# Mutating an antibody Fv against a DUF1871 family protein

The surface this antibody covers, on a DUF1871 family protein from Anaerococcus, consists of a loop rich in aromatic residues and prolines, an acidic stretch of helix, and a neighbouring patch with two more aromatic rings.

Target sequence: MKIDNIIKEWDPYSLFPFAPKDEYNAEINQIKSFIKKEKDIDNLAKYLESIFDVDFIYDENKKNFLEIAKELV

Starting Fv: VH: EVQLVQSGAEVKKPGSSVKVSCKASGYTSSIAIYSWVRQAPGQGLEWMGEILLIYDRAYYAQKFQGRVTITADESTSTAYMELSSLRSEDTAVYYCARLELTDERIFYWGQGTLVTVSS VL: NFMLTQPHSVSESPGKTVTISCTRSSGSLRRNGLQWYQQRPGSAPTTVIYRASNRQSGVPDRFSGSIDSSSNSASLTISGLKTEDEADYYCQSSDSSDNPMVFGGGTKLTVL

Modelled complex:
Amino acid sequence: MKIDNIIKEWDPYSLFPFAPKDEYNAEINQIKSFIKKEKDIDNLAKYLESIFDVDFIYDENKKNFLEIAKELV
Amino acid sequence: EVQLVQSGAEVKKPGSSVKVSCKASGYTSSIAIYSWVRQAPGQGLEWMGEILLIYDRAYYAQKFQGRVTITADESTSTAYMELSSLRSEDTAVYYCARLELTDERIFYWGQGTLVTVSS
Amino acid sequence: NFMLTQPHSVSESPGKTVTISCTRSSGSLRRNGLQWYQQRPGSAPTTVIYRASNRQSGVPDRFSGSIDSSSNSASLTISGLKTEDEADYYCQSSDSSDNPMVFGGGTKLTVL
Repeated sequence: MKIDNIIKEWDPYSLFPFAPKDEYNAEINQIKSFIKKEKDIDNLAKYLESIFDVDFIYDENKKNFLEIAKELV
Repeated sequence: EVQLVQSGAEVKKPGSSVKVSCKASGYTSSIAIYSWVRQAPGQGLEWMGEILLIYDRAYYAQKFQGRVTITADESTSTAYMELSSLRSEDTAVYYCARLELTDERIFYWGQGTLVTVSS
Repeated sequence: NFMLTQPHSVSESPGKTVTISCTRSSGSLRRNGLQWYQQRPGSAPTTVIYRASNRQSGVPDRFSGSIDSSSNSASLTISGLKTEDEADYYCQSSDSSDNPMVFGGGTKLTVL
């Protein structure tokens, strides 16, 4: 639930409120699985960059992967 | 400015299908949401469904689930809505509306496509 | 899910001001995802207001929009009414539900 809320509030592709709230569920499940094995914040930030396409993040303030990684751990 | 041009009016028999196209131009972002909205004669606007281009994923209003299919072809900048098992109460003007996922996030509307279902 | 309620019709004389309300039945009405559309007879809808109060390019400044959180409603206000403003007006809200484009029933504006 905490991971879910952080990713949905972040909304990197700016989908909300125009898309269902479960749109990020695949990425959320990937993050949950990664965090079970890896706690390093820098590695998590790189992982977030690998699963979210930065070219589709049009809000520059949402390219804050390190800040999001800090919230997730 | 974003412009949407829809395919022409169609007359259909009950039980058949219709596929309406919606071609976009003038947009600045390749990712968007296309919504399909219909309006029966003398009635209000009714949302049918949408497609999210970033995931190529469609969502449908429960009323239309199983009869409507919404797709997009990025190479031609065209969205499609197909409605099957047509009946007389499906007579309506069908609109596409495009939302760019940029900082303004404004819906732009097509001109509408009249679909008449009659024997 | 929620409903948006608008008056069925409103009328007013040229040069006067009219306000069209849009009340949400449950949950808070938010600025993000709240639009107003104008539909002239025989024409497609066009966006006049987005994000509750921002005018689409080309819309005269006599059109304005607002939200009142205490009544959970939005308002479209048209001042200096012209006969060309005679149209149907729809509010629309999105909130990431199973039906992400919820429309009000529409309001027929008559300018007499």

All structures and outcomes here are computed rather than measured, with each effect judged by comparing predicted interfaces. Numbering is sequential along each chain, and antibody residues are marked heavy or light.

At the start, heavy CDR3 and light CDR3 meet the target loop around Pro17 and Phe18. Heavy CDR2 faces target Tyr13, Glu23 and Glu27, while heavy CDR1 rests against target Phe56 and Tyr58. Each variant is built on the incumbent, the best design so far, and compared with it.

## Heavy S30K and I31R, light S96Q

This triple variant is predicted to bind more tightly than the start and becomes the incumbent. Heavy Lys30 lies against target Phe56, which the serine only grazed, and heavy Arg31 keeps the isoleucine's contacts with target Phe56 and Tyr58. Long cationic side chains generally suit aromatic surfaces.

Light Gln96 trades the serine's hydrogen bonds to the backbone of target Pro17 and Ala19 for a main-chain bond with Lys21, and also reaches Phe16. Elsewhere, heavy Asp103 gains contact with target Tyr58. The credit cannot be divided among the mutations.

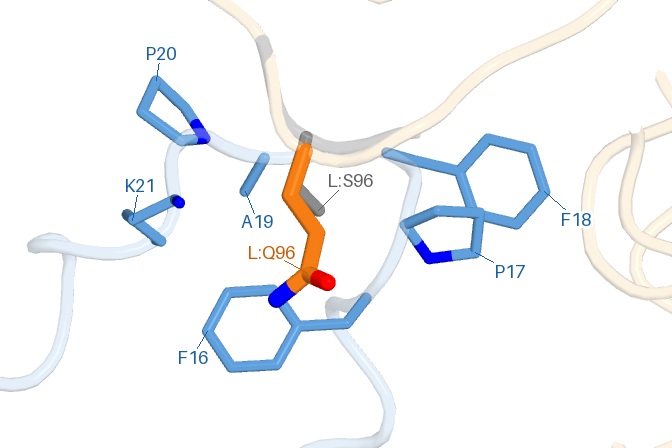
Light S96Q beside target Phe16 through Lys21, with the old side chain gray, the new one orange and the target residues blue. In every panel, a dashed line is a polar contact in that particular model; some don't hold up in repeat predictions, and the text doesn't count them.

## Heavy T102A

Heavy T102A, in CDR3, ranks worse and is dropped. The alanine settles against target Tyr58, which the threonine hardly reached, but neighbouring heavy Asp103 loses that same ring. The exchange appears to cost more than it returns.

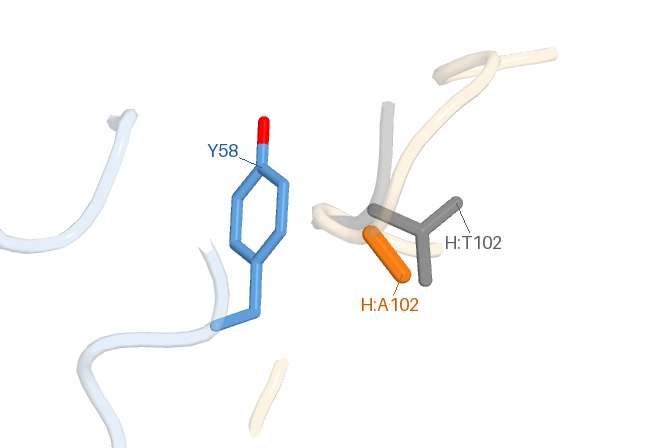
Heavy T102A with target Tyr58.

## Heavy E50W and D103I, light N32Y

With these three mutations the design ranks far worse. In the incumbent, heavy Glu50 skims target Phe18, Ala19 and Pro20, heavy Asp103 meets target Tyr58, and light Asn32 meets target Pro17. The variant cannot be placed reliably, so there are no new contacts to interpret. Crowding of the loop by two large rings is only a guess.

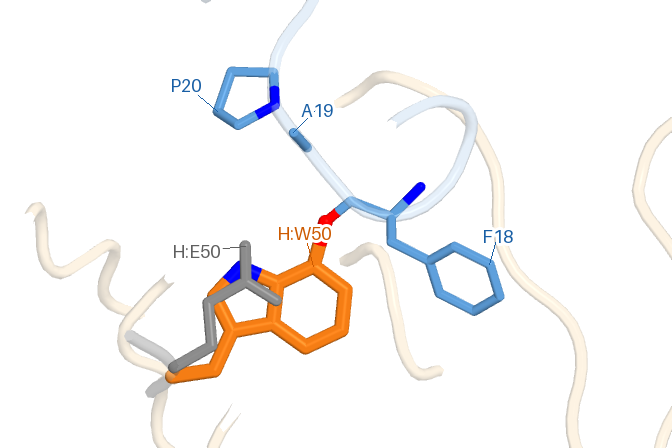
Heavy E50W with target Phe18, Ala19 and Pro20.

## Heavy L52Y, Y59F and D103Q

Predicted binding is much weaker for this combination, and the incumbent stays. Heavy Leu52 had fitted against target Ala19 and Glu23, where tyrosine may be too large. Heavy Y59F removes the hydroxyl that bonded to target Glu23, and heavy D103Q alters a residue touching target Tyr58. Again there is no trustworthy model of the complex, so the cause remains open.

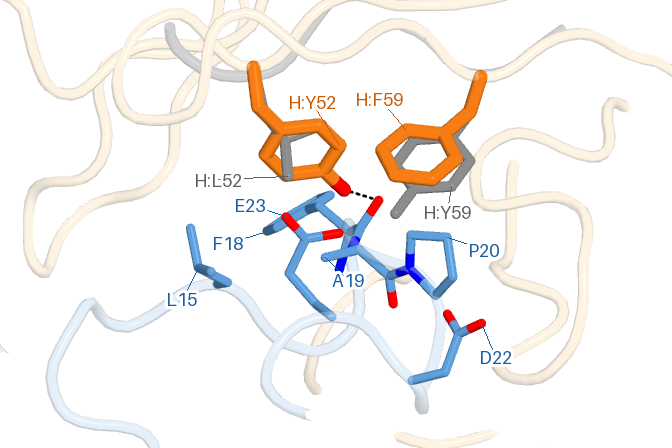
Heavy L52Y and Y59F with target residues including Ala19, Pro20 and Glu23.

## Heavy F107Y

Adding a hydroxyl through heavy F107Y gives a variant that ranks worse and is set aside. Either ring at this CDR3 position sits against target Phe18, so the contacts do not explain the loss. A polar group may be unwelcome in such hydrophobic surroundings.

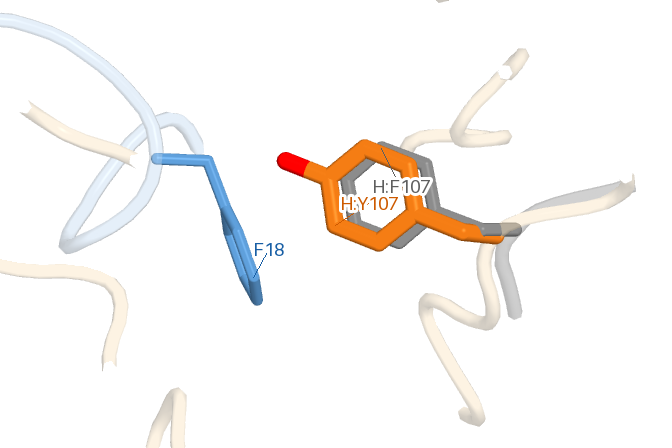
Heavy F107Y with target Phe18.

## Heavy Y55M

Heavy Y55M is predicted to bind much more weakly and is rejected. The CDR2 tyrosine lies across target Tyr13, Glu23 and Glu27 and hydrogen-bonds to Glu27. Methionine keeps the first two contacts and adds target Leu15, but loses Glu27 altogether. Extra hydrophobic contact apparently cannot replace a rigid ring carrying a hydrogen-bond donor.

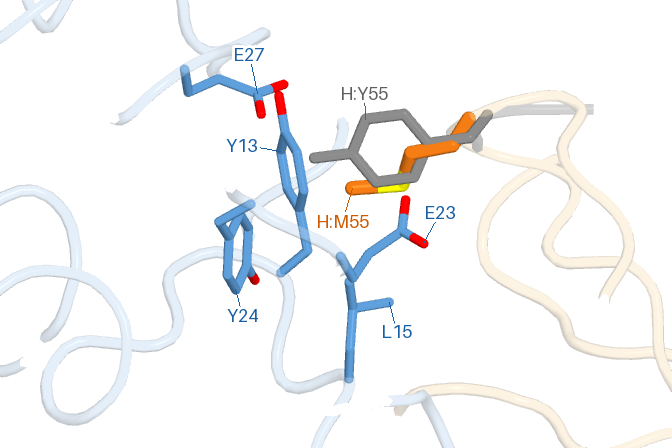
Heavy Y55M with target Tyr13, Leu15, Glu23, Tyr24 and Glu27.

## Heavy T102A, light N32E and S94V

Together these rank worse, leaving the incumbent in place. Light Glu32 still touches target Pro17, and light Val94 keeps the serine's contacts with target Pro17 and Phe18. Heavy Ala102 again gains target Tyr58 as heavy Asp103 loses it. Heavy Leu101 picks up target Leu15, while light Pro100 loses target Phe18. Since heavy T102A ranks worse alone, the light mutations need not be responsible.

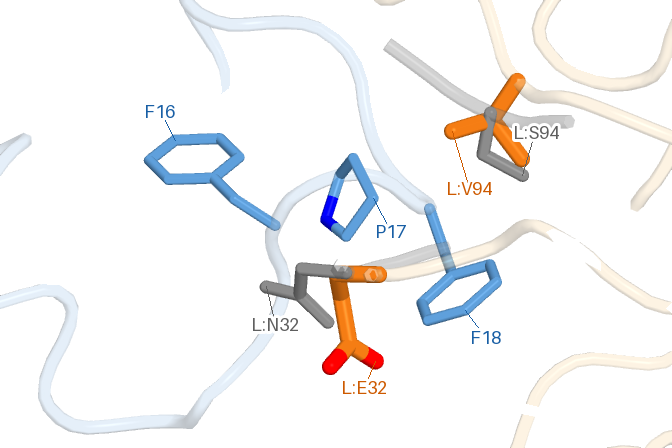
Light S94V and N32E with target Phe16, Pro17 and Phe18.

## Heavy R105K, light S97D and N99Y

This variant ranks better, and all three mutations are carried forward. Heavy Lys105 preserves the arginine's hydrogen bonds to the backbone of target Ser14 and Phe16 and its contact with Phe18, while adding packing against Ser14. Light Ser97 only brushed target Pro20, whereas the aspartate forms a salt bridge with target Lys21. Light position 99 makes no consistent contact before or after.

Heavy Leu101 also gains target Leu15, and heavy Asp103 leaves target Tyr58. The closer fit and the charge pair are both plausible contributors, but neither is tested alone.

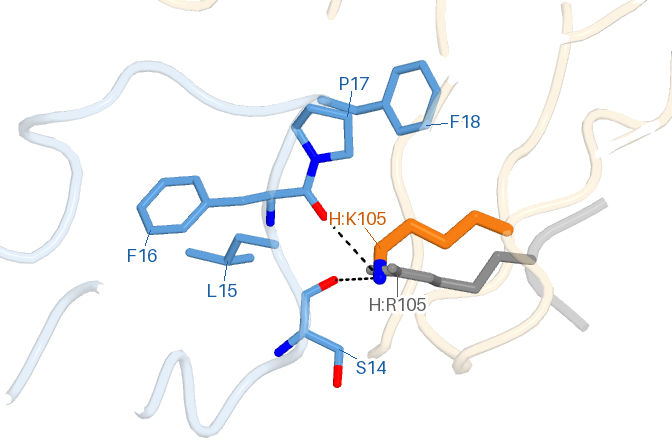
Heavy R105K with target Ser14 through Phe18.

## Heavy R57T

Heavy R57T leaves the ranking essentially unchanged and is not adopted. The CDR2 arginine packs against target Glu23 and forms a salt bridge with it, while threonine scarcely reaches it. The bridge seems to add little, perhaps because heavy Tyr59 already gives that carboxylate a polar partner.

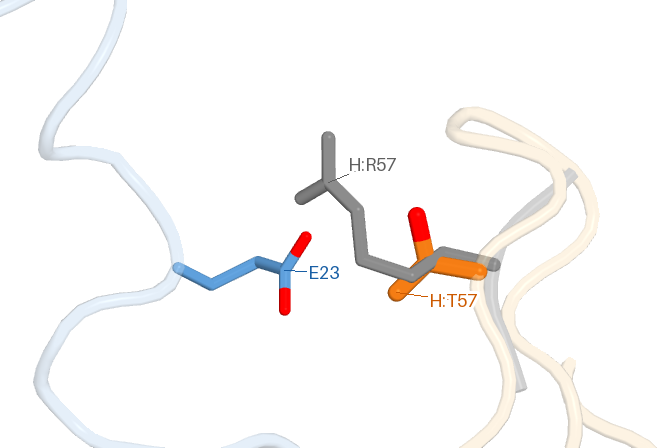
Heavy R57T with target Glu23.

## Heavy R57T and T102S, light P100S

This set ranks about level with the incumbent, which is retained. Heavy Thr57 loses target Glu23, and heavy Ser102 keeps the contact that the threonine by now makes with target Tyr58.

Light CDR3 redistributes its contacts. Light Ser100 gives up the proline's hold on target Phe18, while light Tyr99 gains target Phe18, Ala19 and Pro20. Light Gln96 stops packing against target Phe16 and Lys21, and the light Asp97 salt bridge disappears. Gains and losses may roughly cancel.

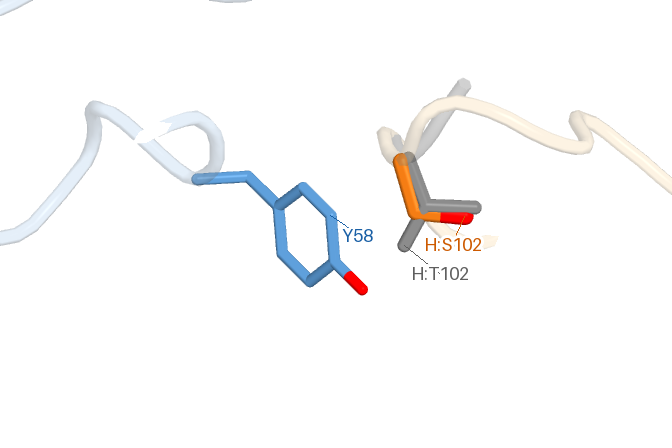
Heavy T102S with target Tyr58.

## Heavy L52I

Heavy L52I is predicted to bind more tightly and becomes the incumbent. Both isomers contact target Ala19 and Glu23 from CDR2, so no new partner accounts for the gain. Branching nearer the backbone may simply fit this space better.

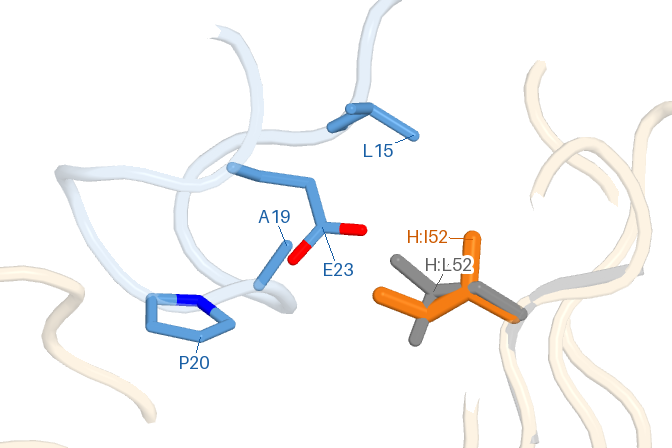
Heavy L52I with target Leu15, Ala19, Pro20 and Glu23.

## Heavy R31W

The heavy R31W variant ranks worse, so arginine stays. Tryptophan meets the same target residues, Phe56 and Tyr58, leaving the loss unexplained by contacts alone. A flexible cation may suit these rings, and the acidic target residues nearby, better than a bulky indole does.

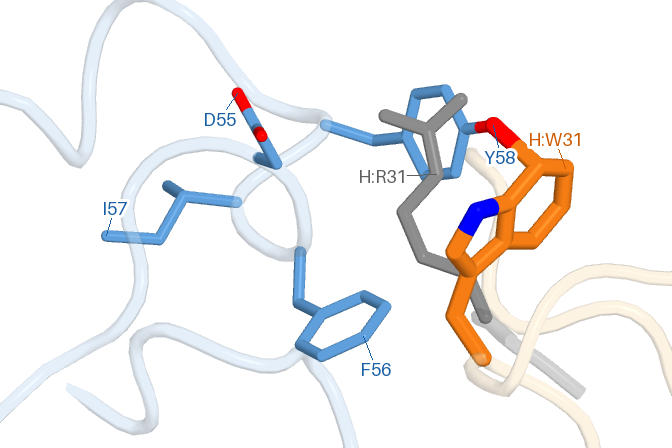
Heavy R31W with target Asp55, Phe56, Ile57 and Tyr58.

## Heavy E50D and L101I, light N32E

Predicted binding is about the same with these mutations, and none is kept. Heavy Asp50, like the glutamate, remains at the fringe of target Phe18. Heavy position 101 switches from target Leu15 to Ser14, while heavy Tyr55 takes up target Leu15, possibly compensating. Light Glu32 maintains the contact with target Pro17.

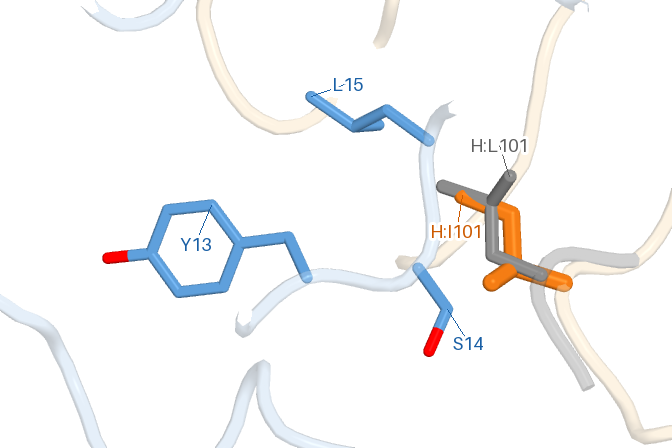
Heavy L101I with target Tyr13, Ser14 and Leu15.

## Heavy Y55E, Y59E and L101F

This combination ranks far worse and is discarded. Both tyrosine hydrogen bonds to the acidic helix vanish. Heavy Glu55 now sits near target Glu23 and Glu27, and heavy Glu59 near target Asp22, making repulsion a likely contributor.

Heavy Phe101 adds target Phe18, and heavy Arg57 gains a salt bridge and a backbone hydrogen bond with target Asp22. Against that, heavy Thr102 loses target Tyr58, and heavy Lys105 loses its bond to target Phe16.

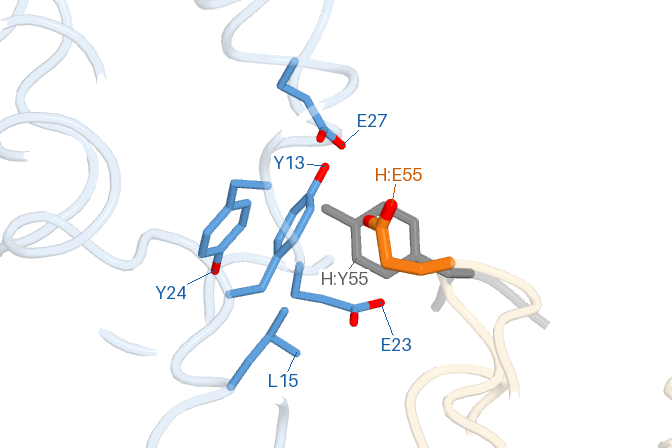
Heavy Y55E with target residues including Tyr13, Glu23 and Glu27.

## Heavy E50L and Y55F, light N99K

The variant with heavy E50L and Y55F and lysine replacing the incumbent's light Tyr99 (Y99K) is predicted to bind more weakly and is not kept. Heavy Leu50 only grazes target Phe18, and light Lys99, like the tyrosine, finds no lasting partner. Heavy Phe55 retains target Tyr13 and Glu23 and adds Leu15, but loses Glu27 and its hydrogen bond. This echoes the methionine result and points to the hydroxyl, although the accompanying mutations prevent a clean assignment.

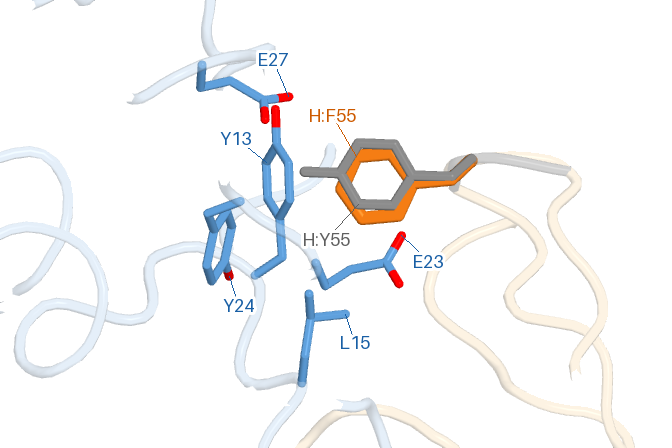
Heavy Y55F with target residues including Tyr13, Leu15, Glu23 and Glu27.

## The resulting design

The best design is the heavy L52I variant, which also carries heavy S30K, I31R and R105K and light S96Q, S97D and N99Y. It ranks far better than the start, and its interface is predicted with confidence.

Final Fv: VH: EVQLVQSGAEVKKPGSSVKVSCKASGYTSKRAIYSWVRQAPGQGLEWMGEIILIYDRAYYAQKFQGRVTITADESTSTAYMELSSLRSEDTAVYYCARLELTDEKIFYWGQGTLVTVSS VL: NFMLTQPHSVSESPGKTVTISCTRSSGSLRRNGLQWYQQRPGSAPTTVIYRASNRQSGVPDRFSGSIDSSSNSASLTISGLKTEDEADYYCQSSDQDDYPMVFGGGTKLTVL

In this model heavy Asp103 again touches target Tyr58, though close to the like charge of target Asp59. The light Asp97 salt bridge is absent, so it should not be counted as a fixed feature.

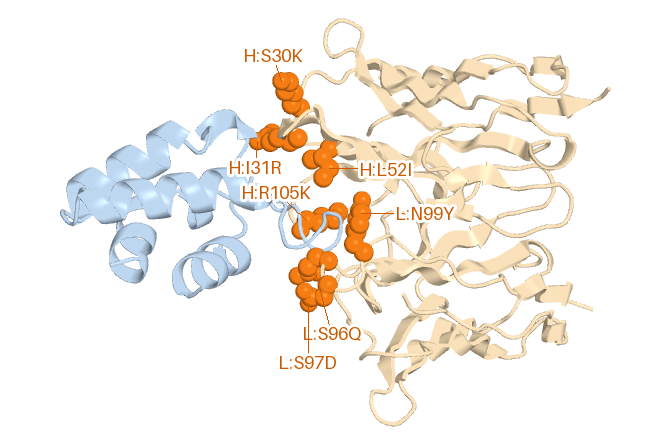
The whole final complex, with the target pale blue, the binder pale orange and side chains that differ from the start as orange spheres.

## What this target wants

Around target Phe18, the predictions favor a hydrophobic enclosure, supplied by heavy Ile33, Leu99 and Phe107. The target loop's backbone takes hydrogen bonds from heavy Lys105 and light Gln96. At the acidic helix, the favored partners are aromatic donors, most clearly heavy Tyr55 for target Glu27 and probably heavy Tyr59 for target Glu23, with a compact, branched isoleucine at heavy 52. Target Phe56 and Tyr58 accept long basic side chains at heavy 30 and 31.

The predictions argue against acids facing that helix, removing tyrosine from heavy 55, a hydroxyl on heavy Phe107, tryptophan at heavy 31 and alanine at heavy 102. Large rings at heavy 50 and 52 are suspect, though tested only in combination. The heavy Arg57 salt bridge appears dispensable, so preserving the tyrosine hydrogen bonds and the fit around the target loop comes first.